Designing a minibinder for a Teladorsagia circumcincta oxidoreductase

The target is an aldo/keto reductase family protein from Teladorsagia circumcincta, possibly a single domain of it.

Target sequence: MIDEGKVTRPELFITTKVWITHEHPDDTEGAIRESLRKLNMNYVDLYLSHMPTCFNHDMTAQNKSVTVKDIWHGLEGVYKKGLTRAIGVSNWNGEQIERVLKSATVPIHNLQVELHLYWPQHELHEICKKHNISLTSYATLGSPGRANFMAE

Starting binder, 91 residues: QRRIGIVLDEPELDPDARLLHVEFEILTEDGRRRYEVALPADDLERSVARALRIFLAMAEANDGRPVSLEAELSERGRRRSALRFAVRVDN

This is the structural model for those sequences.
């Protein structure tokens, strides 16, 4: 895309996520560096926790000793190293967000949730407004490779 | 200054990967919650087991119960599904 479309890196806003097998804070840097290698980029614009649960590396079991505070700590680490310009969470609920914000040293910049809503997510909107978290949604099944356009 | 936003889940970063696209729903005290995730699908039995583990883990993380899961296997930029399946949890 960049090479063929003559699009420059500053024109792109790249979001990716740490996979649930690497949400242990000891794994976060290795995970983002591998994603950066696959992307052939030096940084991403937004890096998200994929889900508020952590699994072992072969995905046979949850690692329940890893809390959402631990997951966030890993994200804070890669943010402070400049590997991502912003950090956020995906698929977290309001209790999980509030729990993290009590001790966070870097604010949650973005919350991403599923586009299809059966009812208003009133609490999430209020929490995001209260804490100045931008809220976005993702597309559903059937789309190979998903893209969102952001205008500034 | 214009920007083009692209969101890529980590499994989507490998252009050669087969992906199992999963959508599932849980029921919490605050109502239904819906989630979507893409998994590497190198082994169908393993990938299905992983999808189910994520489904159950998300229900637990939200103090809810699993309701349903739908999944579709895709190959390298193709929309053609080699497999679709669904799971519903009865009360």
């Amino acid at each position: 895309m960049i090479d063929e479309g003559k699009v420059t890196r500053p024109e792109l806003f790249i979001t990716t996520k740490v996979w649930i097998t690497h949400e242990h804070p000891d794994d976060t840097e290795g995970a983002i560096r591998e994603s950066l290698r696959k992307l052939n980029m030096n940084y991403v614009d937004l890096y998200l926790s994929h889900m508020p649960t952590c699994f072992n590396h072969d995905m046979t079991a949850q690692n329940k000793s890893v809390t959402v505070k631990d997951i966030w700590h890993g994200l804070e680490g890669v943010y402070k190293k400049g590997l991502t310009r912003a950090i956020g969470v995906s698929n977290w609920n309001g209790e999980q967000i509030e729990r993290v914000l009590k001790s966070a040293t870097v604010p949650i910049h973005n919350l991403q949730v599923e586009l299809h809503l059966y009812w208003p997510q009133h609490e999430l909107h209020e929490i995001c407004k209260k804490h100045n978290i931008s809220l976005t949604s993702y597309a559903t099944l059937g789309s190979p490779g998903r893209a969102n356009f952001m205008a500034e | 200054q214009r920007r083009i936003g692209i969101v890529l889940d980590e499994p989507e970063l490998d252009p050669d990967a087969r992906l199992l696209h999963v959508e599932f729903e849980i029921l919490t005290e605050d109502g239904r919650r819906r989630y979507e995730v893409a998994l590497p699908a190198d082994d169908l039995e393993r990938s299905v087991a992983r999808a189910l583990r994520i489904f159950l883990a998300m229900a637990e993380a939200n103090d809810g119960r699993p309701v349903s899961l739908e999944a579709e296997l895709s190959e390298r930029g193709r929309r053609r599904s080699a497999l679709r399946f669904a799971v519903r949890v009865d009360n």

The site includes the target strand from L12 to K17, loops carrying W19, M51 and M59, and nearby polar residues. The binder meets it with strands, loops and a helix. All structures and binding changes here are computed, and none has been checked by measurement. Substitutions are always in the binder, and each variant is built on and compared with the working design, the best so far.

1. Problem: What does V7->A/E60->F do to the starting design? Solution: Computed binding goes down sharply, with no reliable pose, so the start is retained. Binder V7 rested against target T15, while E60, on the helix, hydrogen-bonded to target Q62 and formed a salt bridge with K64. Phenylalanine can make neither polar link, a plausible cause, although alanine's smaller surface may also contribute.

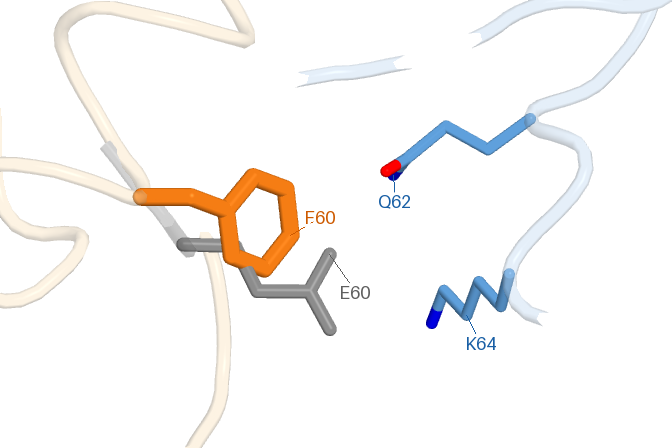
E60->F laid onto the earlier pose near target Q62 and K64, with the old side chain gray, the new one orange and target residues blue. The close-ups each come from a single predicted structure, whose polar contacts are dashed; a bond that most other predictions lack is treated as absent in the text.

2. Problem: How does V7->D/D30->R fare? Solution: It comes out ahead in the prediction and becomes the working design. On the first strand, D7 keeps its contact with target T15 and adds a salt bridge to K17 and a hydrogen bond to Q112. In a loop, D30 lay against target W119, near the like-charged E123; R30 instead forms a salt bridge with E123. Both substitutions improve charge matching, so either could account for the gain.

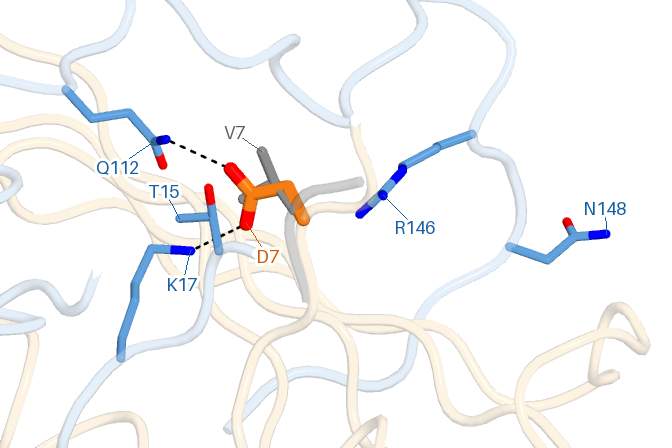
V7->D with target T15, K17 and Q112.

3. Problem: What follows from Y35->A/N62->R? Solution: The variant falls far behind in the prediction, lacks a credible pose and is dropped. Binder Y35, on the third strand, lay against target N91, and N62, on the helix, hydrogen-bonded to target N93. Alanine removes the ring, and arginine may be too long to replace the short amide. Their effects cannot be separated.

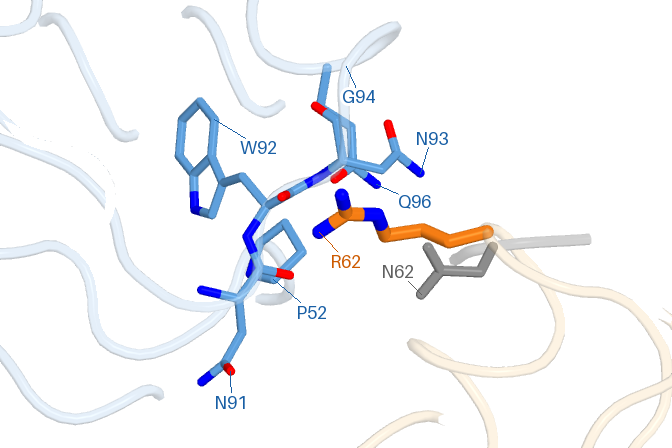
N62->R laid onto the earlier pose near target N91, N93 and Q96.

4. Problem: What is the effect of R3->W/R84->K? Solution: Computed binding holds about level, and the working design stands. Near the binder's N terminus, R3 formed a salt bridge with target D45 and a hydrogen bond to the P10 backbone. W3 loses both but keeps touching target F13 and gains packing and a backbone hydrogen bond with M150, apparently an even trade. Position 84 has no persistent target contact with either residue.

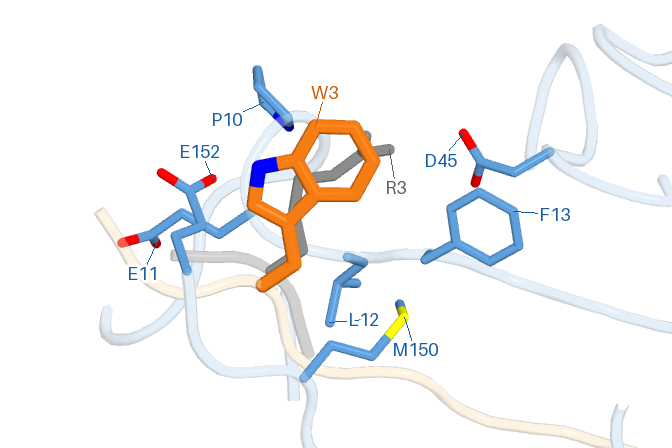
R3->W with target P10, F13, D45 and M150.

5. Problem: How does L8->F/L39->F compare? Solution: The prediction is essentially unchanged, so neither substitution is kept. Binder F8 preserves the strand's backbone bonds to target T15 and T16 and adds contact with target I14 and L39. Binder F39 lies against target W19, as leucine did. The loss of binder D7's bridge to target K17 and of E60's bond to target Q62 may offset the extra packing.

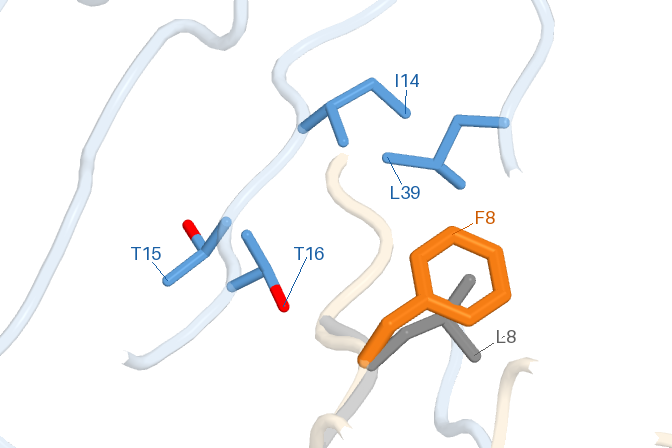
L8->F with target I14, T15, T16 and L39.

6. Problem: What happens with L13->I/E72->R? Solution: Computed binding goes down, and the variant is set aside. Binder L13, in a loop, nestled against target S35, K38 and L39, whereas I13 holds no lasting contact. R72 only grazes target F149, from a position that had no stable partner. The pose moves, and binder F24 loses target M51. Branching nearer the backbone probably suits position 13 poorly, though R72 may share responsibility.

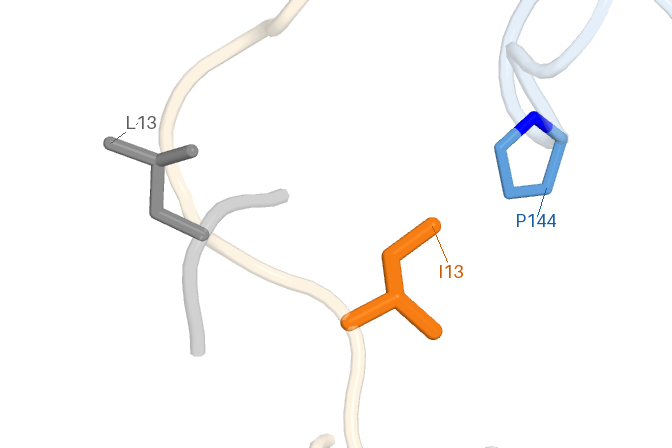
L13->I near target P144, with the earlier binder laid onto the variant's pose.

7. Problem: Where does R50->K/A61->D leave the design? Solution: It comes out far behind in the prediction, without a dependable pose, and is discarded. On the helix, R50 hydrogen-bonded to the target's D58 backbone and touched M59, while the A61 backbone bonded to target Q96. Lysine keeps the charge but may lack arginine's reach, and aspartate puts a charge where a methyl group sufficed. Either could unseat the helix.

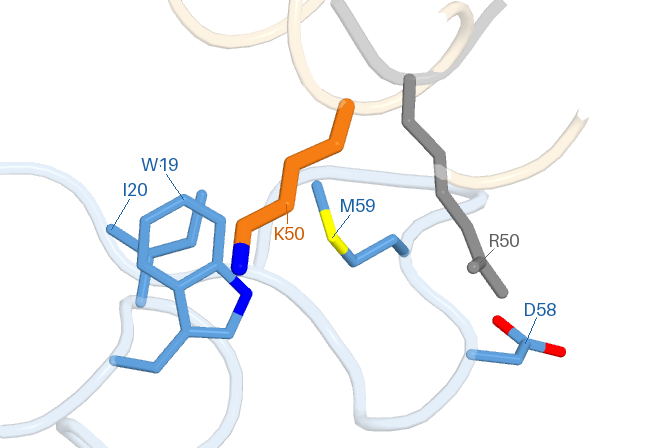
R50->K laid onto the earlier pose near target D58 and M59.

8. Problem: What does I4->R/E36->R change? Solution: Computed binding goes up, and both substitutions are carried forward. R4 retains the first strand's backbone bonds to target E11 and F13 and its packing on L12, losing contact with target V7. On the third strand, R36 still touches target Y138 and hydrogen-bonds to T140, giving up E36's bonds to Y138 and L141. These contacts do not clearly explain the gain, though a positive charge may suit the nearby target E114.

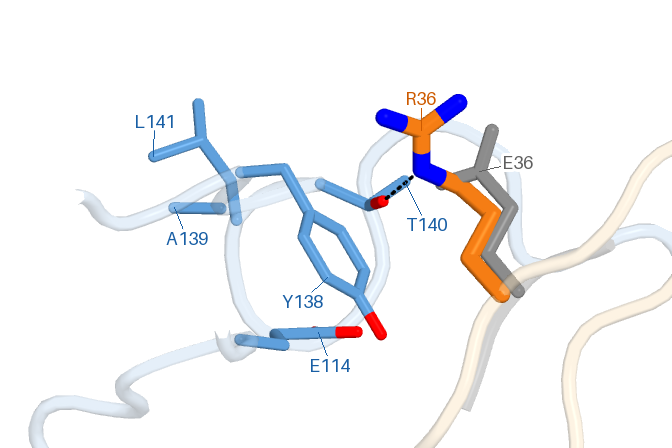
E36->R with target E114, Y138, T140 and L141.

9. Problem: How does E60->P/A82->S perform? Solution: Computed binding goes down steeply and no trustworthy pose emerges, so the working design stays. Binder A82 had no regular target contact, which points to position 60. Proline cannot reproduce glutamate's links to target Q62 and K64, and it may also distort the helix.

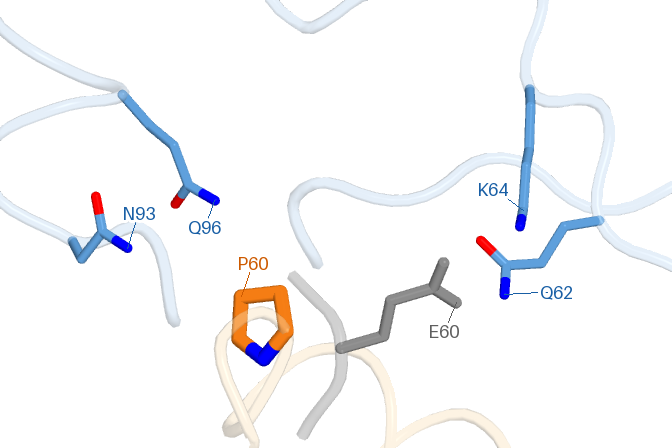
E60->P laid onto the earlier pose near target Q62 and K64.

10. Problem: What results from R4->Q/L13->V? Solution: This variant lands far behind in the prediction and is not kept. Q4 makes the same contacts as R4, but V13 reaches only target K38, losing S35 and L39. The pose shifts, and binder D7 and E10 lose their bridges to target K17 and K38. As with isoleucine, leucine's shape seems to be missed, although removing the charge at position 4 may also matter.

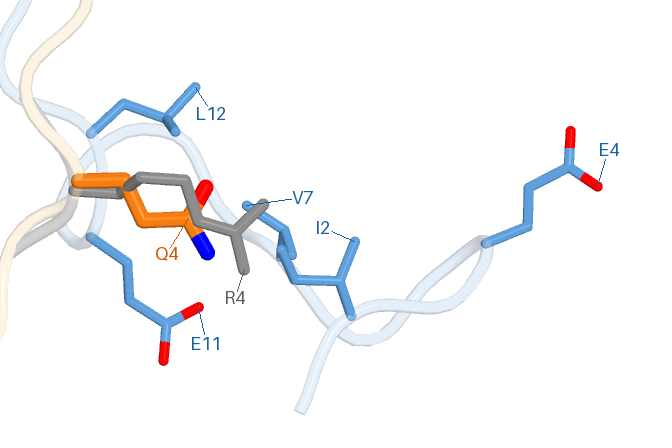
R4->Q with target V7, E11 and L12.

11. Problem: What about E25->Q/V37->L? Solution: Computed binding goes down, and the working design is retained. Position 25 has no sustained target contact before or after. On the third strand, L37 touches target W19 and M51 just as valine did, while binder L13 loses target S35 and E60 loses its bond to target Q62. The larger side chain may nudge the interface, but the local contacts show no clear cause.

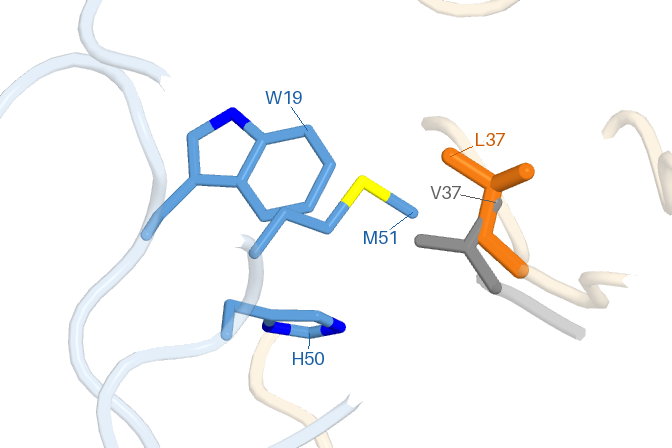
V37->L with target W19, H50 and M51.

12. Problem: What does G5->P/E10->P do? Solution: The variant comes out ahead in the prediction and takes over as the working design. Position 5 only brushes target F13 with either residue. In the loop after the first strand, E10 bonded to target S35 and K38; P10 instead packs against target K17 and W19. That packing may outweigh the lost polar links, and either proline could help by stiffening the backbone.

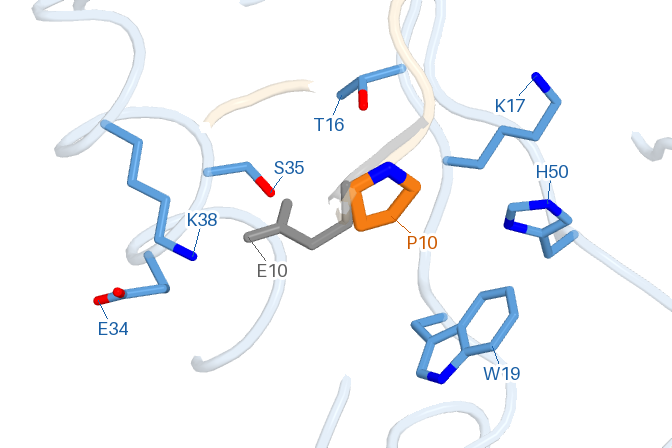
E10->P with target K17, W19, S35 and K38.

13. Problem: How does P11->F/V89->A turn out? Solution: Computed binding stays about the same, and the variant is not adopted. Binder P11 had no consistent partner, whereas F11 reaches target W19, and the neighbouring P10 gains target H50. Position 89 remains out of steady contact. Added packing brings no evident benefit here, perhaps because the loop loses a proline's rigidity.

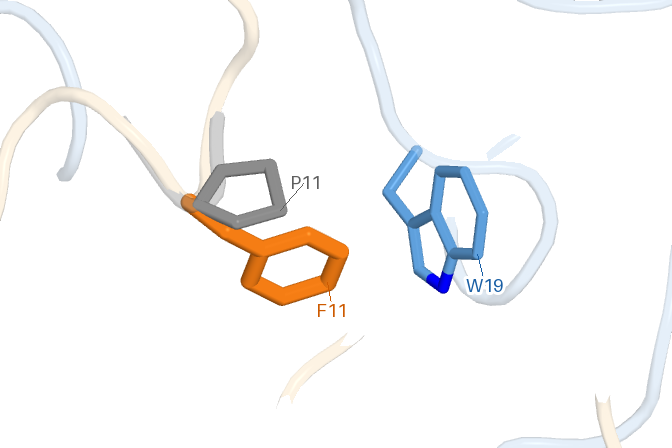
P11->F with target W19.

14. Problem: What is the outcome of Y35->E/V37->I? Solution: It comes out behind in the prediction, leaving the working design in place. Binder E35 still touches target N91, but without an aromatic face. I37 keeps target M51 and loses W19. Both substitutions may weaken the third strand's fit, consistent with the earlier declines involving these positions.

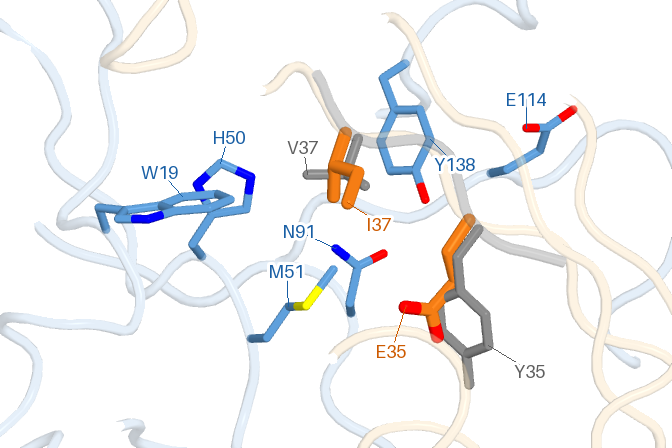
Y35->E/V37->I with target W19, M51 and N91.

15. Problem: How does R3->Y/E60->T compare? Solution: Computed binding goes down heavily, with no convincing pose, and the variant is dropped. Tyrosine cannot form R3's salt bridge to target D45, nor threonine E60's bridge to target K64. An aromatic residue was tolerated at position 3 before, so position 60 is the likelier cause, though it is never changed alone.

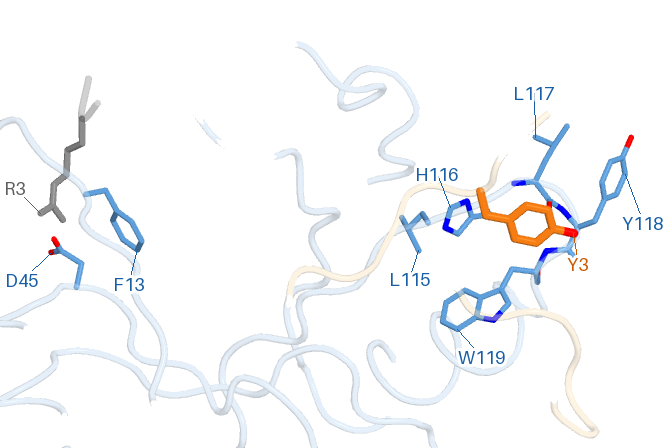
R3->Y laid onto the earlier pose near target F13 and D45.

The best design overall is variant 12, carrying I4->R/G5->P/V7->D/E10->P/D30->R/E36->R. It comes out far ahead of the start in the prediction, with a confidently modelled interface in which binder R36 now forms a salt bridge with target E114.

Final sequence: QRRRPIDLDPPELDPDARLLHVEFEILTERGRRRYRVALPADDLERSVARALRIFLAMAEANDGRPVSLEAELSERGRRRSALRFAVRVDN

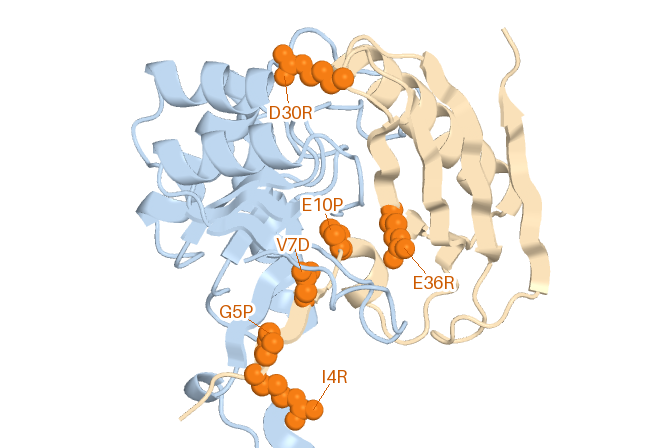
The final complex, with the target pale blue, the binder pale orange and side chains that differ from the start as orange spheres.

The predictions favor a binder strand whose positions 4, 6 and 8 pair through the backbone with the target between E11 and T16. They also favor matched charges: aspartate at binder position 7 facing target K17, and arginines at 30 and 36 facing target E123 and E114. Around target W19 and M51, the favored design places nonpolar binder residues P10, F24, V37, L39, I54 and M58. Elsewhere, the predictions prefer leucine at 13, tyrosine at 35, and a helix retaining R50, A61, N62 and especially E60, which meets target Q62 and K64.

They argue against replacing binder E60 with an uncharged residue, putting isoleucine or valine at 13, or enlarging V37. Larger aromatics at 3, 8, 11 and 39 bring no predicted gain. Because every variant pairs two substitutions, each single-position preference remains an inference.